# Design review: a helical minibinder against a YtxH domain-containing protein

The starting design was a 73-residue minibinder, two helices joined by a loop, modelled lying along a largely helical YtxH domain-containing protein from Bacteroidaceae. All structures and shifts in binding described here were computed, not measured.

Target sequence: MRKLLFTMLACTITLAFASCREKKAKDKVKDRVENVKESVEEALEEAQDQIEEGADEVKKALDEAGDEIEKAKEKLE

Starting design: STIAELEDVLETLIRIRRRISTTIMRYIERHARSHPKVARTYARINRKISAQIDSAIADLRAEIAKLEAAAHN

Backbone model:
Amino acid sequence: MRKLLFTMLACTITLAFASCREKKAKDKVKDRVENVKESVEEALEEAQDQIEEGADEVKKALDEAGDEIEKAKEKLE
Amino acid sequence: STIAELEDVLETLIRIRRRISTTIMRYIERHARSHPKVARTYARINRKISAQIDSAIADLRAEIAKLEAAAHN
């Protein structure tokens, strides 16, 4: 009886640590992905200030990357 | 699973990294002679964003490796 209860408690604590580890990993990755998104948005603003022939392709690629990054971040929520 | 979700994000970052670099490098190559100042600006943009994405990829790979090691214990 006592041995079984101790074993069940130990398993519960172990599962809680595993869940916390995964949440910390997701939170760290969300922060890094948000930093990438901010860098893409800054690049877009700089590119818009320097518009020359053919730059629309670069802006489109940056816009699409920003959307994909946001969708990827939402998967971690 | 969390590892699968993080691997999906990793694949996205790798794909974006390649597409942005390819697109900007193509633009630089085509316009470097006629518009050298603009080409230099886009080269700087490419370097900055590549560094950020590469750093995020490295951190993401490290987090996945930590979770994989823990899952095997």

The binder's first helix mainly followed the target from G54 to L76, pairing arginines with target E57 and E68. Its second helix ran back from target A47 to R21, and its turn sat beside the target's loop at E52 and E53. Each variant was compared with the baseline, meaning the best design up to that point.

## 1. V9Y, S55W and L67Y

Binder V9 rested on target A72 and L76, and binder L67 on target R21, E22 and A25, while binder S55 had no regular partner. Swapped into the baseline, the changes severely impaired predicted binding and were dropped. No reliable bound arrangement emerged. The larger rings may have crowded the interface, but no single change could be blamed.

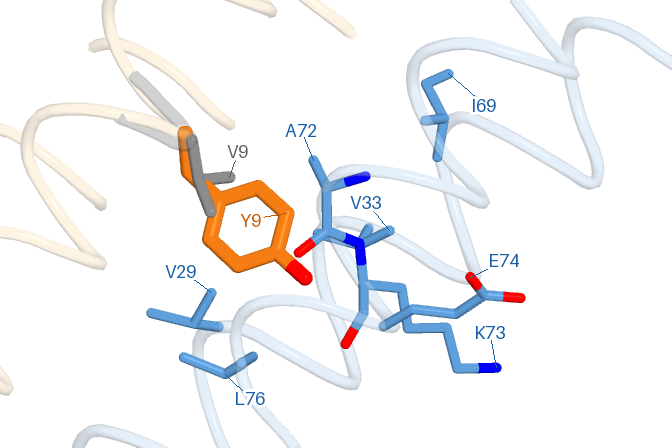
V9Y is shown with the old side chain gray, the new one orange and target residues blue, including A72 and L76. These views use one predicted model apiece and draw its polar contacts as dashes; the text counts only contacts that most of the models share.

## 2. T2V

Binder T2 touched target E22 and K26, hydrogen-bonding to the glutamate. Once T2V was introduced, the modelled interaction persisted almost unaltered, and the baseline stood. Valine kept both neighbours without the hydrogen bond, suggesting that the hydroxyl contributed little here.

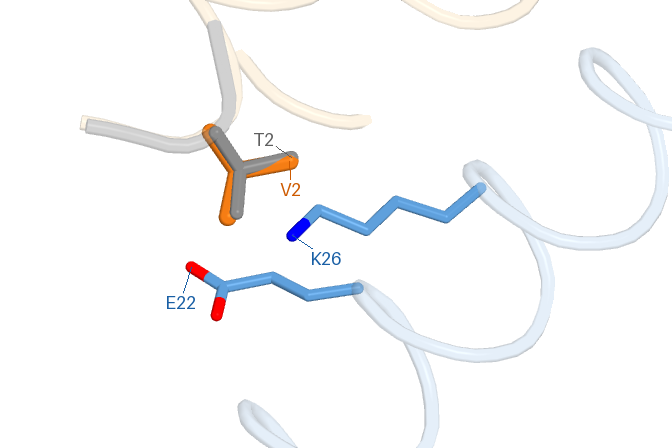
T2V is shown beside target E22 and K26.

## 3. H31K, A56E and E63Q

Binder H31 hydrogen-bonded to the target's E53 backbone, and binder A56 grazed target R32 and V36. Binder E63 lay against target A25, K28 and V29, forming a salt bridge with the lysine. The variant showed essentially unchanged predicted binding and was not kept.

K31 preserved the backbone bond. E56 paired with target R32, hydrogen-bonded to N35 and touched V36, which binder L13 now also reached. Q63 retained only contact with target K28, without the salt bridge. Gains and losses may have cancelled.

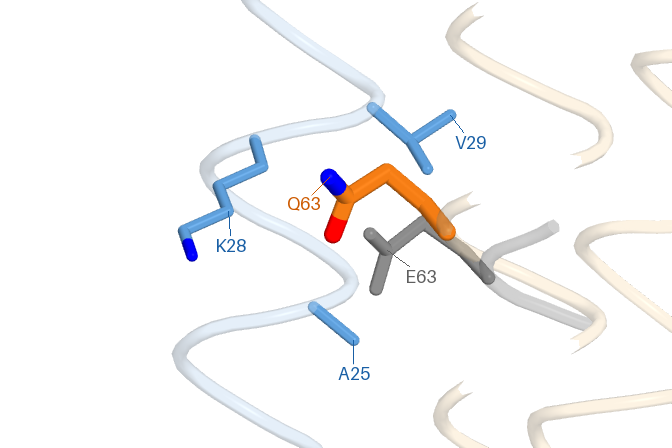
E63Q is shown with target A25, K28 and V29.

## 4. I45E

Binder I45, in the second helix, lay against target A43 and E46. With I45E applied, binding was expected to stay much the same, so isoleucine remained. Glutamate reached the same residues, although binder I24 lost target V58 and binder R44 lost its salt bridge to target E46. This position apparently did not require a hydrophobic side chain.

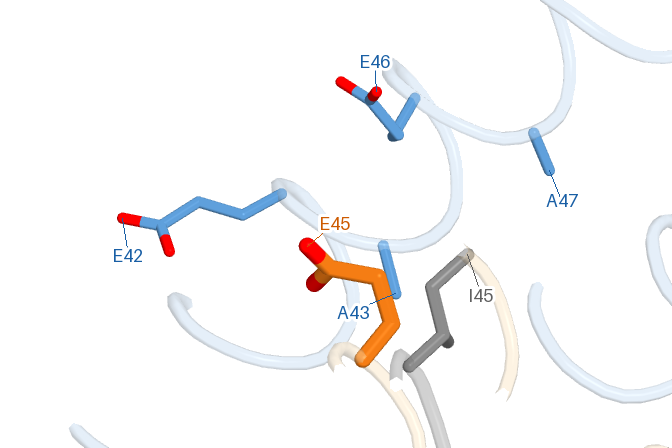
I45E is shown near target A43, E46 and A47.

## 5. E5P, A56W and L67D

Binder E5 formed a salt bridge with target K26, binder A56 skimmed target R32 and V36, and binder L67 met target R21, E22 and A25. On this prediction, the changes would make binding far weaker, and they were rejected. The binder could not be placed with confidence. Proline can disrupt a helix, tryptophan adds bulk and aspartate might repel target E22, but these effects were not separated.

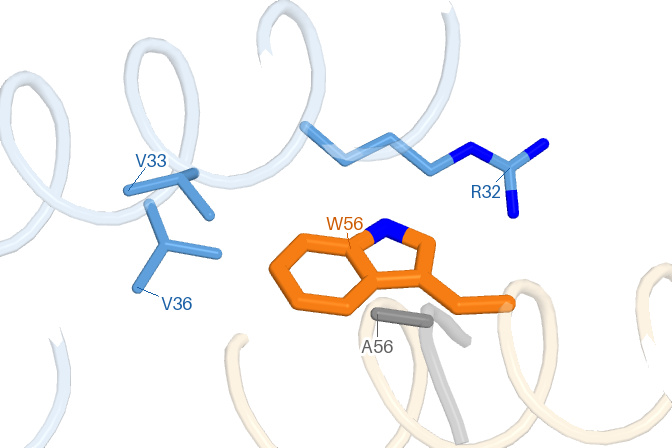
A56W is shown with target R32, V33 and V36.

## 6. I53Y

Binder I53, midway along the second helix, sat against target V36. Assessed against the target, I53Y gave a loss in predicted affinity and was discarded. Tyrosine kept that contact and reached target I69, which binder I16 no longer touched. Placing a polar hydroxyl among nonpolar side chains may have been costly.

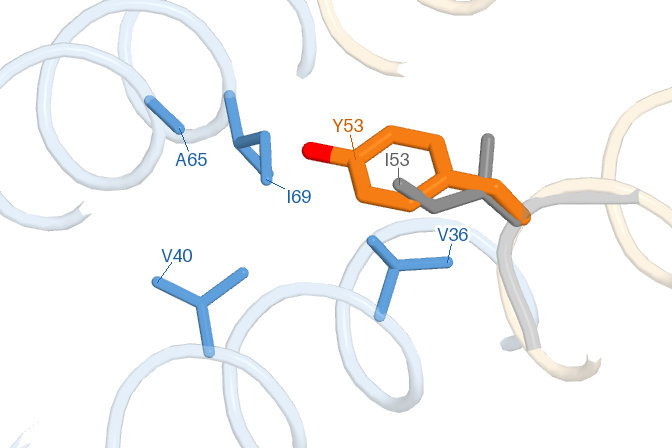
I53Y is shown among target V36, V40, A65 and I69.

## 7. Y27L

Binder Y27, late in the first helix, covered target G54, A55 and V58. Placed in the baseline, Y27L did not appreciably alter computed binding and was not adopted. Leucine touched target G54 and E57, while binder Y42 lost target A47. The ring at position 27 therefore seemed dispensable.

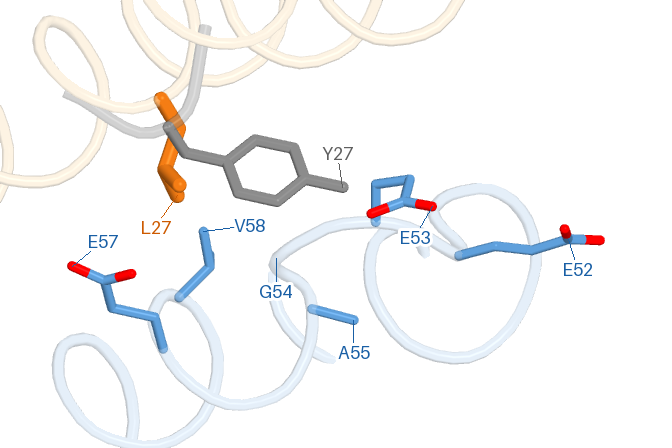
Y27L is shown beside target G54, A55, E57 and V58.

## 8. V38D

Binder V38, early in the second helix, leaned on E52 in the target's loop. Once V38D was introduced, the predicted interaction strengthened, and this variant became the baseline.

Aspartate only brushed target Q50, I51 and E52. Binder Y42 gained target A55, while binder H31 lost its bond to the target's E53 backbone. These contacts did not clearly explain why an acid was favored beside an acidic loop.

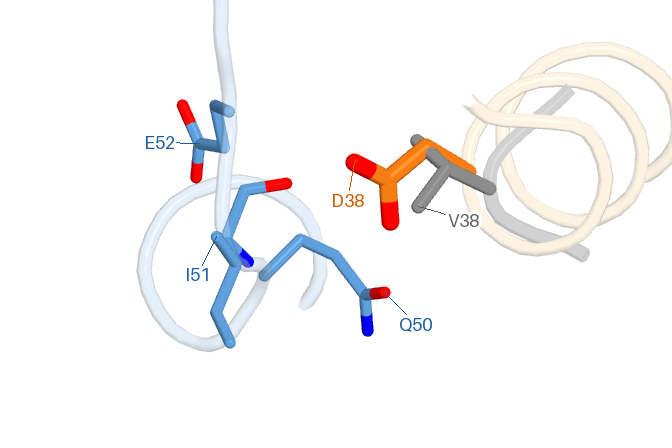
V38D is shown with target Q50, I51 and E52.

## 9. Q52E

Binder Q52, in the second helix, touched target S39. When Q52E was applied, modelled binding held roughly steady, leaving the baseline in place. Glutamate extended to target N35 and V36 as well, but formed no salt bridge, perhaps explaining why the wider contact added little.

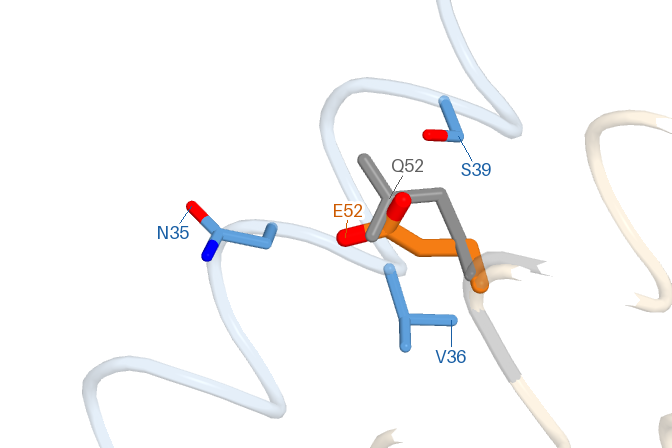
Q52E is shown with target N35, V36 and S39.

## 10. T2V, I49V and I53F

Binder T2 contacted target E22 and K26, binder I49 met target V40 and A43, and binder I53 met target V36. The variant showed sharply reduced predicted binding and was dropped. It had no dependable placement on the target. Since T2V alone had been tolerated, the altered hydrophobic pair or the combination as a whole may have been responsible.

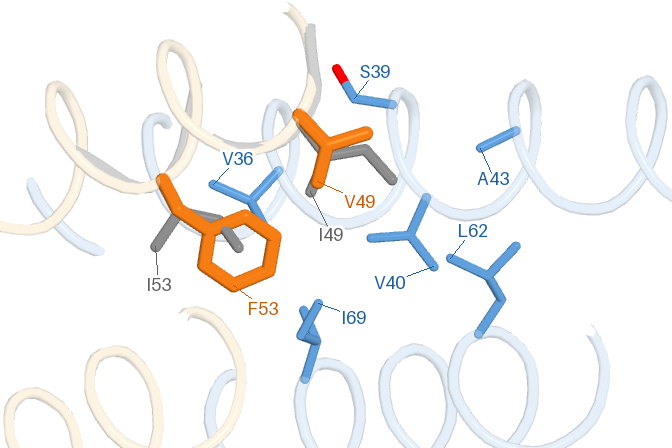
I49V and I53F are overlaid on the earlier design's pose, near target V36, V40 and A43.

## 11. T23D

Binder T23, in the first helix, nestled against target E57, V58 and A61. By this prediction, T23D would leave binding about the same, so threonine stayed. Aspartate hardly reached those residues. Binder Y27 traded target V58 for a bond to the target's E53 backbone, and binder T41 gained target I51, possibly compensating.

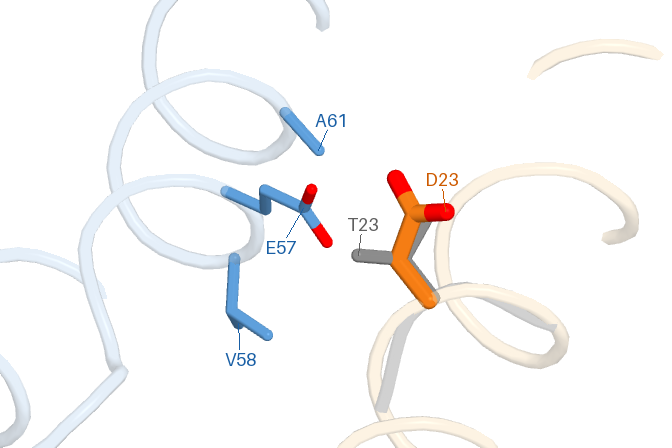
T23D is shown with target E57, V58 and A61.

## 12. T2V, Q52K and I53L

Binder T2 touched target E22 and K26, while binder Q52 and I53 touched target S39 and V36, respectively. Evaluated against the target, the variant gave a large loss in computed affinity and was rejected.

Binder V2 now met target V29, binder K52 met target A43, and binder L53 met target V40. Contacts from binder Y27 to target G54 and binder E63 to target A25 disappeared. The pattern suggested a slip of about one helical turn, not attributable to any one change.

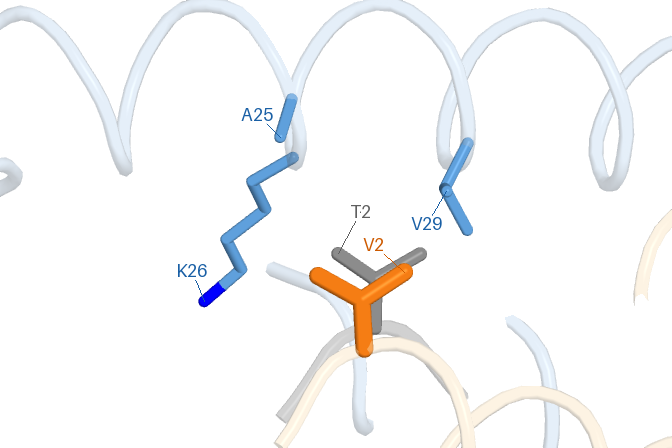
T2V is shown near target A25, K26 and V29, with the old binder overlaid on the new pose.

## 13. E5R

Binder E5, early in the first helix, paired with target K26. Substituted into the baseline, E5R scarcely altered predicted binding and was not retained. Arginine gave up the salt bridge and just grazed target K75 and L76. Binder T12 gained target A72, and binder T41 gained target I51. The bridge was probably either minor or offset by these contacts.

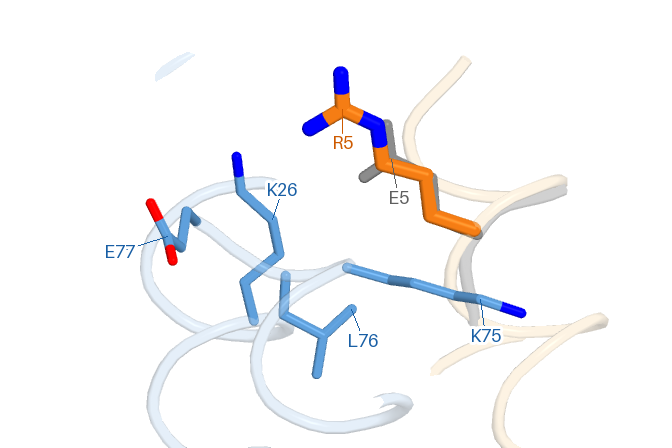
E5R is shown with target K26, K75 and L76.

## 14. L6M, I49V and D59A

Binder L6 lay against target V29 and L76, binder I49 against target V40 and A43, and binder D59 formed a salt bridge with target R32. Once the changes were introduced, the modelled interaction weakened greatly, and the baseline stood. No trustworthy complex was predicted. Removing a charge pair while reshaping hydrophobic contacts may have been too disruptive.

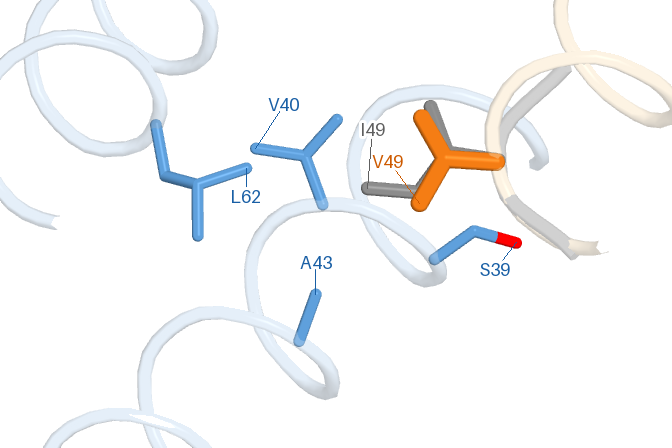
I49V is overlaid on the earlier design's pose, near target S39, V40, A43 and L62.

## 15. I49V, Q52E and I53F

Along the second helix, binder I49 touched target V40 and A43, binder Q52 touched target S39, and binder I53 touched target V36. The variant showed improved predicted binding, and all three changes joined V38D in the baseline.

V49 made only glancing contact, binder E52 spread across target N35, V36 and S39, and F53 covered target V36 and V40. Phenylalanine may have filled room left by the smaller valine. Binder I16 lost target I69, as with I53Y, so that loss was not necessarily harmful. Variant 10 differed only in carrying T2V instead of Q52E. Each was neutral alone, suggesting that the benefit depended on the combination.

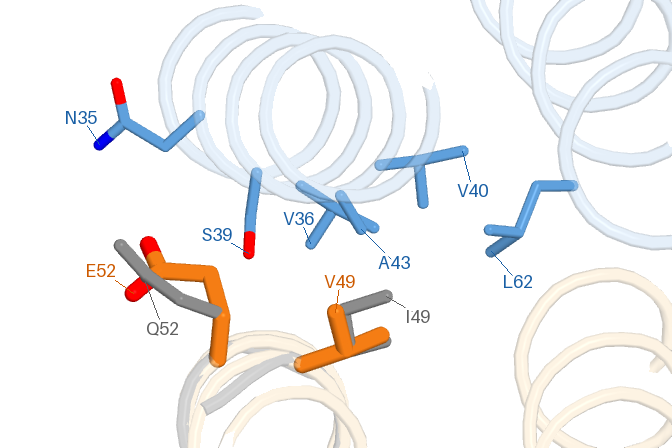
Q52E and I49V are shown with target N35, V36, S39, V40 and A43.

## 16. R44K

Binder R44, in the second helix, formed a salt bridge with target E46. With R44K applied, binding was expected to persist nearly unchanged, and arginine stayed. K44 had no consistent partner, but binder K48 paired with target E46, apparently taking over from one turn away.

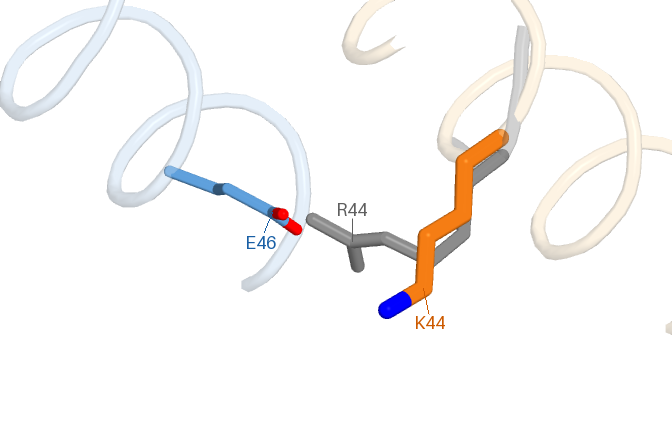
R44K is shown beside target E46.

## 17. Y42G

Binder Y42, in the second helix, rested against target A47 and V58. On this prediction, Y42G would make binding stronger, and it entered the baseline.

Glycine only skimmed target I51. However, binder D38 gained hydrogen bonds to the backbone of target E52 and E53, and binder R44 bonded to target Q50. Removing the ring may have let the target's loop settle closer, outweighing glycine's usual cost to a helix.

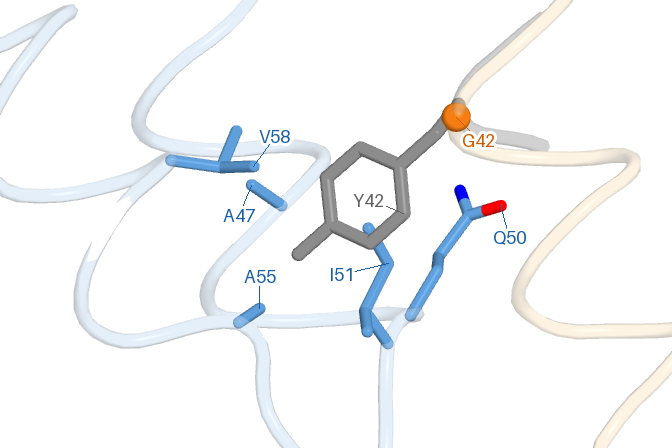
Y42G is shown among target A47, Q50, I51, A55 and V58.

## The resulting design

The best design carried V38D, Y42G, I49V, Q52E and I53F. Its predicted binding was far better than that of the start, and its interface was modelled with confidence.

Final sequence: STIAELEDVLETLIRIRRRISTTIMRYIERHARSHPKDARTGARINRKVSAEFDSAIADLRAEIAKLEAAAHN

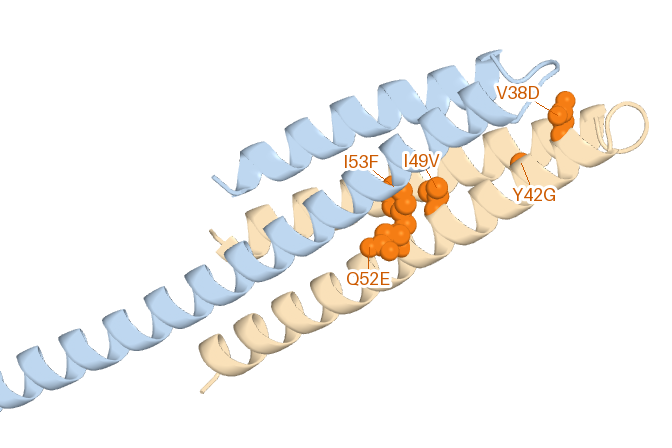
The final complex is shown with the target pale blue, the binder pale orange and side chains differing from the start as orange spheres.

## What this target wants from a binder

The predictions favored a hydrophobic strip bordered by complementary charges. Binder L6, V9, I16, I20, I24, F53 and L60 covered the target's nonpolar face, with L67 near one end. Binder R15 and R19 paired with target E68, binder R26 and R30 with target E57, and binder R44 and K48 with target E46. Binder acids D8, D59 and E63 met target K75, R32 and K28. Most of these positions were never varied alone, so their importance was inferred from structure.

Near the target's loop, the predictions favored aspartate at binder position 38 and glycine at 42, an arrangement that allowed hydrogen bonds to the target's backbone. Opposite target V36 to V40, they favored binder V49, E52 and F53 as a set. Binder positions 2, 5, 23, 27, 44 and 45 each tolerated the single replacement tried.

They disfavored tyrosine at binder position 53, and T2V combined with changes at 53 and its neighbours. Combinations that replaced binder L67 while adding bulky rings, or altered L6 and I49 while removing the acid at 59, also fared badly, so the predictions favored leaving L6, V9, D59 and L67 in place.